Recognition of the ImmR regulator by an antibody Fv

Target, the HTH-type transcriptional regulator ImmR from Bacillota: MYKRIRDLREDRDLTQKNMGEILNCSQRIYSNYECGDVDIPTQILIKLAEFHNTSVDYLLDLTDDKRPYSRKRNSST

Starting Fv: VH: QVQLVESGGGVVRPGRSLRLSCAASGFTLSDYHMNWVRQAPGKGLEWVAYINKEDDDTYYRDSVKGRFTISRDDSKNTLYLQMNSLRTEDTAVYYCARDAGGGGSGLDNLYGLDVWGLGTTVTVSS VL: DIVMTQSPLSLSVTPGEPASISCRSSQSLLFYENMNLLDWYLQKPGHSPQLLIYLASNRYSGVPDRFSGSGSGTEYTLKISRVEAEDVGVYYCMQHLGDLLTFGQGTKLEIK

Modelled complex:
Amino acid sequence: MYKRIRDLREDRDLTQKNMGEILNCSQRIYSNYECGDVDIPTQILIKLAEFHNTSVDYLLDLTDDKRPYSRKRNSST
Amino acid sequence: QVQLVESGGGVVRPGRSLRLSCAASGFTLSDYHMNWVRQAPGKGLEWVAYINKEDDDTYYRDSVKGRFTISRDDSKNTLYLQMNSLRTEDTAVYYCARDAGGGGSGLDNLYGLDVWGLGTTVTVSS
Amino acid sequence: DIVMTQSPLSLSVTPGEPASISCRSSQSLLFYENMNLLDWYLQKPGHSPQLLIYLASNRYSGVPDRFSGSGSGTEYTLKISRVEAEDVGVYYCMQHLGDLLTFGQGTKLEIK
Repeated sequence: MYKRIRDLREDRDLTQKNMGEILNCSQRIYSNYECGDVDIPTQILIKLAEFHNTSVDYLLDLTDDKRPYSRKRNSST
Repeated sequence: QVQLVESGGGVVRPGRSLRLSCAASGFTLSDYHMNWVRQAPGKGLEWVAYINKEDDDTYYRDSVKGRFTISRDDSKNTLYLQMNSLRTEDTAVYYCARDAGGGGSGLDNLYGLDVWGLGTTVTVSS
Repeated sequence: DIVMTQSPLSLSVTPGEPASISCRSSQSLLFYENMNLLDWYLQKPGHSPQLLIYLASNRYSGVPDRFSGSGSGTEYTLKISRVEAEDVGVYYCMQHLGDLLTFGQGTKLEIK
């Protein structure tokens, strides 16, 4: 269970289906990510951090600091 | 031993109702997304309905939406399909099927419909 | 709906020979990190379907290594390197990219 990922979604009053639409996946796939029932792809973690305006470290409970870090400039996209 | 067993099928006239049951053993039903899949005589597999493990969100194929209701009773470890306003084209063997990836293990990163029931036959004829 | 199209719809194979079944989707099933959201199922005569391959190429537990899956995007293939009598049945591909699951029409495999 990724409690912080769930809390961030619920705090914005979003459904798991809404998150699937944002991430371009089915609701069942998103539910499995949020519950920790399957590994979250790295690119999904990055998108979640961007969408919730936070860090991957915060999402994974590695820091209590919700603020995002300065992001690197994307040179390939 | 993980197992799903359906019951409640039968022969009914068009417009009538049936309720199918799917009893689960060897795992906690509410830890997994669940589906109903049907197969008309001599035909292929057709997905019918889905229920989400956490918030009981449901999805249906268009041809059954408004007529069929998927549900579960966690205290009985049983999945249900309430089928109202039955039509001849609903005649099929009905399977319940478990979505993989439940139980909170994360060990296998497993996908797909990994456990299927034995099937129960519904015949709708005038 | 995502339409899944299998070919051939029927296949007769001499025991010990290879078999190949194709599945085409009406839109790409490719998801992040090269995940192709396509599974293969076998329904043996008189039995319920069983999972063979998930995410295009991963064998489910207990599935013999003579079964292999490949493909990406809209084109997928199931191969059996040496067909055995127990492999008789109907093979289905299924997509789970969308909220609504869809199966191919099925490919019946028989022994000559």

Residues are numbered sequentially along each chain, and the antibody's are labelled heavy or light. All structures and outcomes described here were computed, and none was measured in an experiment.

The site combined charged, polar and nonpolar surfaces. At its centre, target R28 formed a salt bridge with heavy D99 and lay against heavy H33, while target Q27 met heavy CDR-H2. Heavy CDR-H3 ran along target D37, V38 and D39. Light CDR-L1 covered a largely nonpolar patch formed by target C25, I29, Y33, P41 and I44, and light D99 paired with target K17. Each design was compared with its parent, the best sequence up to that point.

Design 1. Light L37F/G98Q registered as a possible gain in predicted affinity. Light F37, in CDR-L1, rested on target I29 as the leucine had, and light 98 only grazed target S26 before and after. Light M35 gained contact with target P41, while heavy H33 lost its hydrogen bond to the target R28 backbone. A broader ring may have covered the isoleucine better, but neither mutation was tested alone. Both were carried forward.

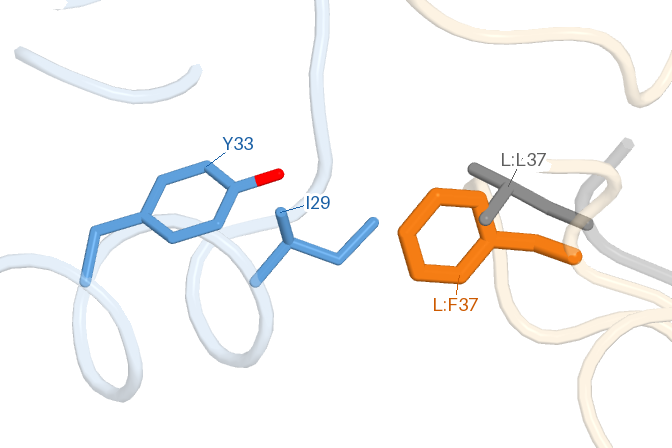
Light L37F beside target I29 and Y33, with the old side chain gray, the new one orange and target residues blue. Each close-up shows one of several predicted models, with close polar atoms joined by dashes; the description keeps to bonds found in a majority of the models.

Design 2. The modelled complex suggested that light F37R greatly loosened binding relative to the parent. Arginine still touched target I29 and added a hydrogen bond to target Y33, but light M35 left target P41. The new bond probably could not repay the cost of bringing a charge onto a nonpolar patch. Phenylalanine was retained.

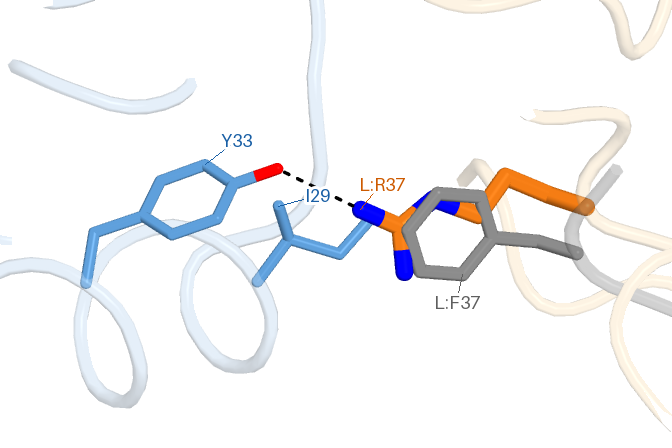
Light F37R beside target I29 and Y33.

Design 3. With heavy N52S/Y59K introduced, the prediction was for essentially no change in binding. Serine kept the asparagine's hydrogen bond to target Q27 but lost its packing there and its bond to target Q16. Lysine found no lasting partner, whereas tyrosine had lain against target K17 and Q27. These CDR-H2 contacts seemed dispensable in this setting, or their loss was offset. The parent stood.

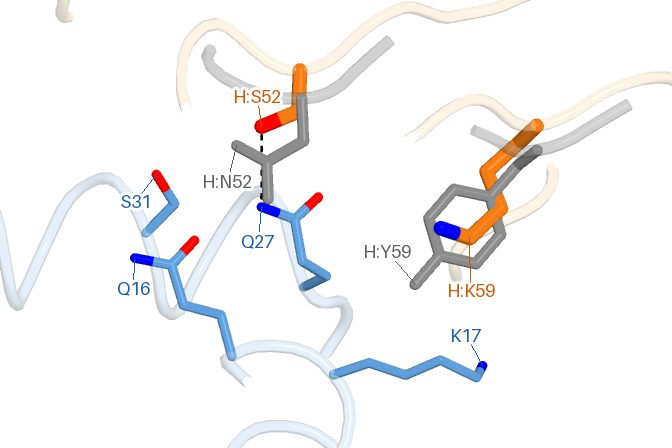
Heavy N52S/Y59K with target Q16, K17, Q27 and S31.

Design 4. With heavy Y50L in place, the Fv was predicted to bind better. The CDR-H2 tyrosine had hydrogen-bonded to target Q27 and packed against both it and target R28; leucine merely brushed the arginine. Heavy D55 and D57 now engaged target Q27 as heavy N52 lost its hydrogen bonds, and heavy H33 regained its bond to the target R28 backbone. Removing the bulky ring may have let its neighbours settle more favourably. This design became the parent.

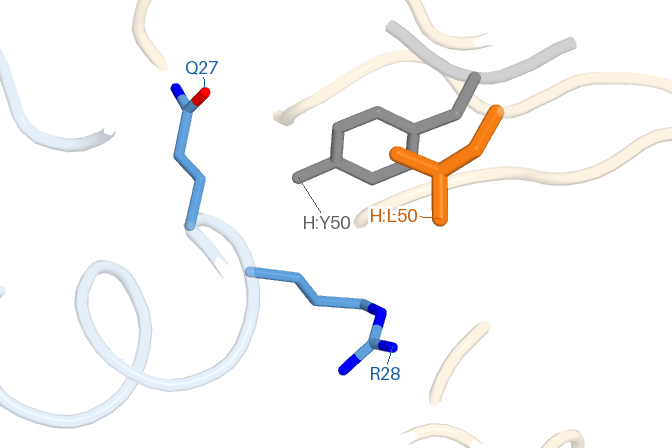
Heavy Y50L beside target Q27 and R28.

Design 5. The heavy D55E/G101N mutant looked like a step backward in the model. Heavy E55 exchanged a hydrogen bond to target Q27 for a salt bridge with target R9 and contact with target Q16, but its longer reach brought it near the like charges of target E10 and E34. Heavy N101 pressed against target D37, which glycine had scarcely reached. Either repulsion or crowding could have been responsible, and the pair was dropped.

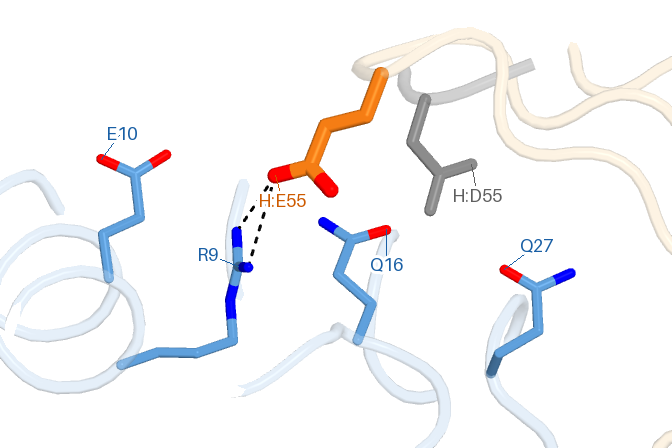
Heavy D55E among target R9, E10, Q16 and Q27.

Design 6. The heavy A100E/light Y32V variant showed reduced binding in the prediction. Heavy A100 had just reached target N32, and glutamate held no stable contact. Light V32 kept the tyrosine's packing against target Q43 and I44 and added target P41, but gave up packing and a hydrogen bond at target K47. An unpaired carboxylate or the missing tyrosine might each have carried a cost. The parent was kept.

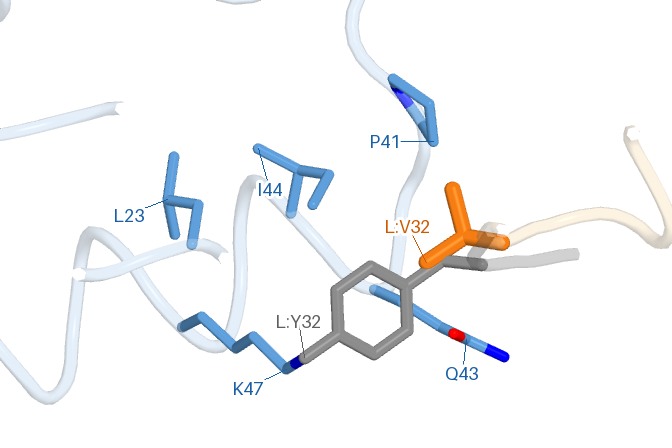
Light Y32V with target L23, P41, Q43, I44 and K47.

Design 7. Heavy D57Q/G101V was flagged for a possible loss of computed affinity. Glutamine stayed against target Q27 without the aspartate's hydrogen bond. Valine set a branched, nonpolar group against target D37, and CDR-H3 lost the bonds from heavy G106 to target G36 and from heavy N109 to target D39. This suggested a disturbed loop, although the mutations' effects could not be separated. Neither was retained.

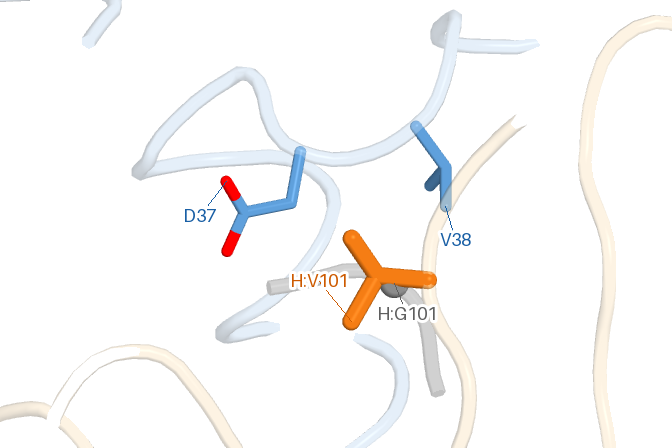
Heavy G101V beside target D37 and V38.

Design 8. Modelling indicated that heavy G101N alone weakened binding. Asparagine again lay against target D37. In CDR-H2, heavy N52 gained hydrogen bonds while heavy D55, D57 and Y59 lost interactions with target Q27. This mutation could therefore account for the setback in design 5, though that did not clear heavy D55E. Taken with the valine result, it suggested a need for glycine's small size or backbone freedom, and glycine stayed.

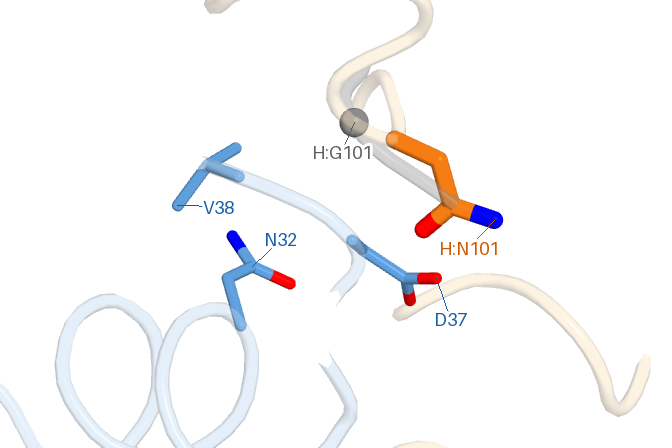
Heavy G101N with target N32, D37 and V38.

Design 9. When heavy D99E was introduced, the computed verdict was no appreciable change. Glutamate preserved the CDR-H3 salt bridge with target R28 and added packing against it, while heavy Y59 lost its packing on target Q27. The charge pair apparently tolerated an extra methylene group without profiting from it. The parent kept its aspartate.

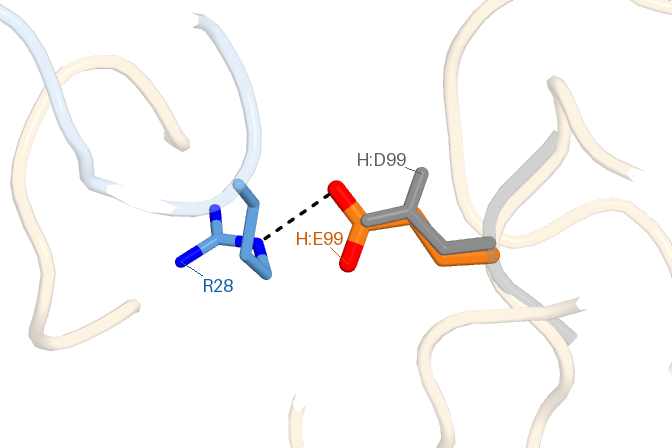
Heavy D99E beside target R28.

Design 10. Carrying heavy Y59L/light D99Y, the Fv was expected to bind far worse. In the parent, heavy Y59 packed against and hydrogen-bonded to target Q27. Light D99 paired with target K17, touched target S26 and bonded to the target Q27 backbone. The variant could not be placed reliably, so its contacts were unknown. Since design 3 had tolerated replacing heavy Y59, albeit in another parent, the lost carboxylate was the likelier cause. Both mutations were discarded.

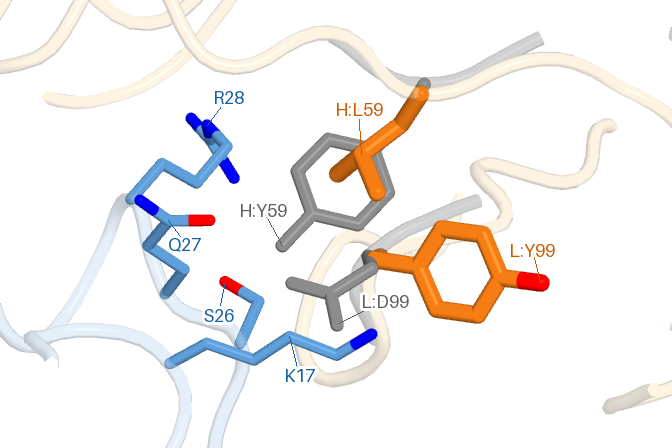
Light D99Y and heavy Y59L with target K17, S26, Q27 and R28.

Design 11. The heavy H33Y mutant looked, by computation, like a large step backward. The CDR-H1 histidine had hydrogen-bonded to target N32 and the target R28 backbone. Tyrosine still lay against the arginine but bonded to target S31 instead, and heavy E54 lost its bond to target Q16. The longer phenol probably could not reproduce the geometry of the compact imidazole, with its ring nitrogens. Histidine remained.

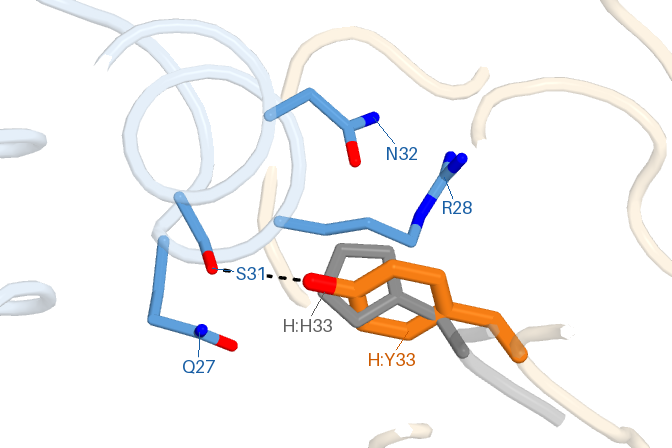
Heavy H33Y with target Q27, R28, S31 and N32.

Design 12. The heavy H33Y/N52D variant showed weaker predicted binding than the parent. Tyrosine again lacked the histidine's hydrogen bonds, this time bonding to target Q27 and S31. Heavy D52 bonded to target Q27, where asparagine had only packed. The penalty was milder than for heavy H33Y alone, suggesting partial compensation by the aspartate, but the pair was not adopted.

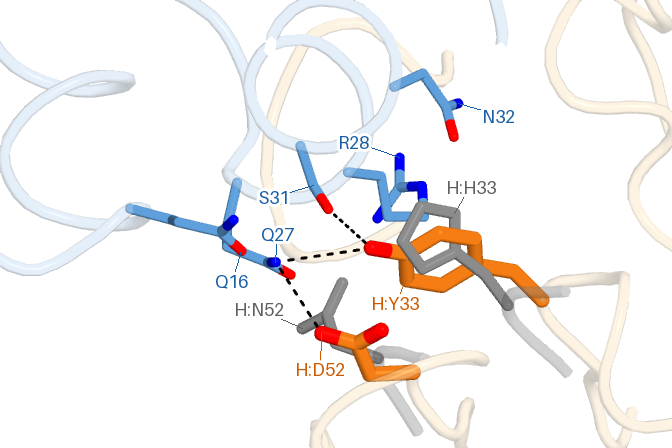
Heavy H33Y/N52D with target Q16, Q27, R28, S31 and N32.

Design 13. Heavy N52R registered as a possible large loss of predicted affinity. Asparagine had fitted against target Q27, and no dependable arrangement emerged for the arginine variant. Small serine and aspartate had both allowed a defined complex in earlier pairs, so a long, positively charged side chain probably did not fit here. The parent was unchanged.

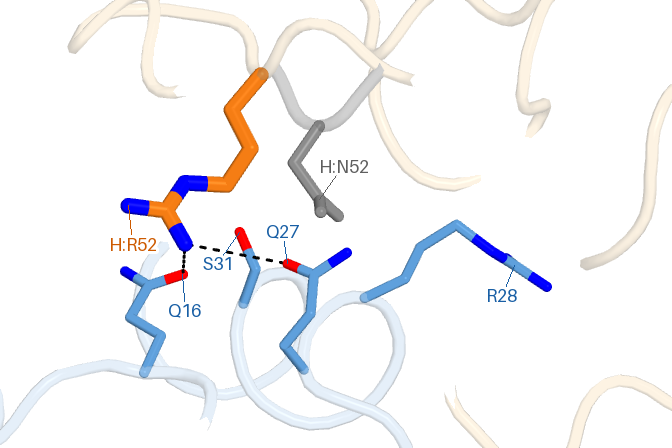
Heavy N52R with target Q16, Q27, R28 and S31.

Design 14. The model suggested that light F31N loosened binding severely. Phenylalanine had nestled against target C25, Y33 and I44, and the variant's position on the target was uncertain. A small polar amide would be a poor substitute for a ring shielding this hydrophobic surface from water. Light F31 thus appeared to be an anchor, and it was retained.

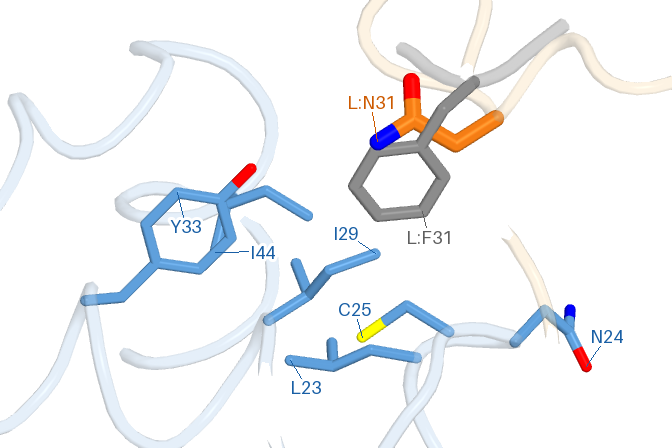
Light F31N, laid onto the parent's pose, with target L23, N24, C25, I29, Y33 and I44.

Design 15. With heavy N109K introduced, the forecast was impaired binding. Asparagine had hydrogen-bonded to both the backbone and side chain of target D39. Lysine stayed in contact but replaced those bonds with a salt bridge, and heavy H33 lost its bond to the target R28 backbone. A flexible charge pair was apparently worth less than a well-placed amide. The mutation was dropped.

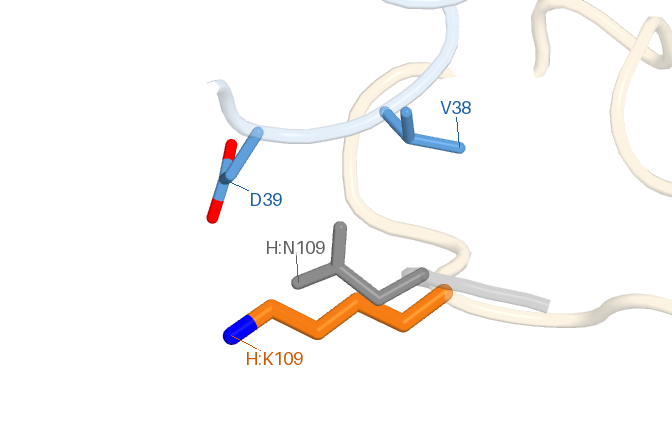
Heavy N109K beside target V38 and D39.

Design 16. With heavy G102S/light L97I in place, the modelled Fv plausibly bound worse. Serine, like glycine, only skimmed target D37. Light I97, in CDR-L3, kept the backbone hydrogen bond with target S26 but lost the leucine's packing against target C25. Branching nearer the backbone may have spoiled that fit, or serine may have restricted CDR-H3. Neither mutation was carried forward.

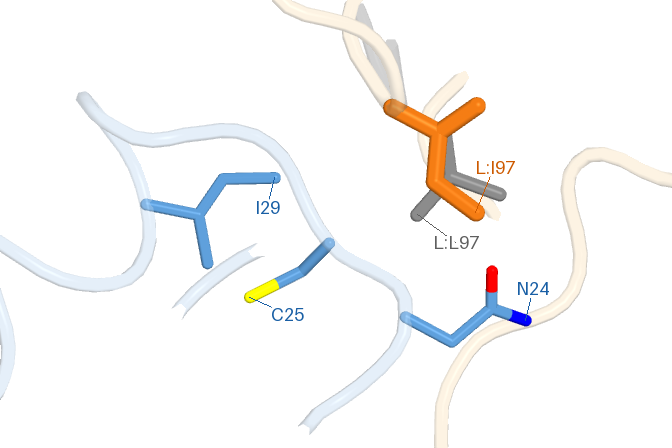
Light L97I with target N24, C25 and I29.

Design 17. The heavy G103R/light E33M mutant looked like a major setback in the prediction. Arginine formed a salt bridge with target D37, which glycine had hardly contacted. Light E33 had packed against target P41 and Q43 and hydrogen-bonded to the backbone of target T42 and Q43; methionine kept only a glancing contact with the glutamine. Carboxylates suit the exposed backbone amides at the start of a helix, so that loss may have mattered, as may the loss of glycine. The parent stood.

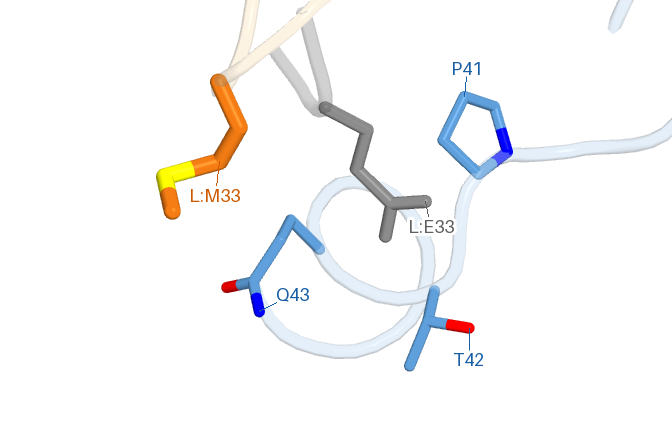
Light E33M beside target P41, T42 and Q43.

Design 18. The heavy D57T/light Y32V variant showed improved predicted binding. Threonine kept the packing against target Q27 while shedding the aspartate's charge and hydrogen bond. Valine again traded target K47 for P41 and stayed against target Q43 and I44, a reasonable setting for a small nonpolar group. These contacts did not readily explain the gain, and neither mutation was isolated. The result did point to heavy A100E as the likelier liability in design 6. Both mutations were kept.

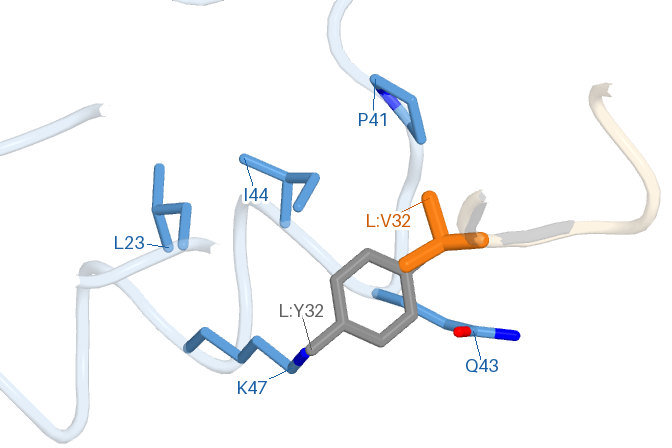
Light Y32V with target L23, P41, Q43, I44 and K47.

Design 18 was the best overall. It carried heavy Y50L/D57T and light Y32V/L37F/G98Q, had a confidently modelled interface, and was predicted to bind far better than the starting Fv.

Final Fv: VH: QVQLVESGGGVVRPGRSLRLSCAASGFTLSDYHMNWVRQAPGKGLEWVALINKEDDTTYYRDSVKGRFTISRDDSKNTLYLQMNSLRTEDTAVYYCARDAGGGGSGLDNLYGLDVWGLGTTVTVSS VL: DIVMTQSPLSLSVTPGEPASISCRSSQSLLFVENMNFLDWYLQKPGHSPQLLIYLASNRYSGVPDRFSGSGSGTEYTLKISRVEAEDVGVYYCMQHLQDLLTFGQGTKLEIK

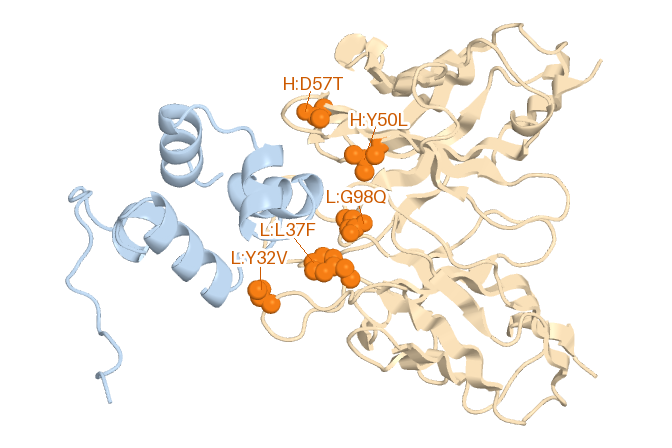
The whole final complex, with the target pale blue, the Fv pale orange and side chains that differ from the start shown as orange spheres.

The predictions favoured a binder that preserved a polar core beside a hydrophobic anchor. The core called for histidine at heavy 33 against target R28 and N32, either acidic residue at heavy 99 for target R28, and asparagine at heavy 109 for target D39. The anchor was phenylalanine at light 31, supported by a nonpolar residue at light 37 over target I29. Evidence from paired mutations also favoured keeping carboxylates at light 99 and light 33, facing target K17 and the target T42 and Q43 backbone respectively, and leucine at light 97.

Predicted gains came around these positions: leucine in place of tyrosine at heavy 50 and, as pairs, light F37 with light Q98 and heavy T57 with light V32. The models disfavoured arginine at light 37 or heavy 52, tyrosine at heavy 33, a small polar residue at light 31, and every design that replaced a glycine at heavy 101 to 103. No design that placed a new salt bridge at a mutated position improved on its parent, suggesting that this target rewarded shape and hydrogen-bond geometry more than added charge.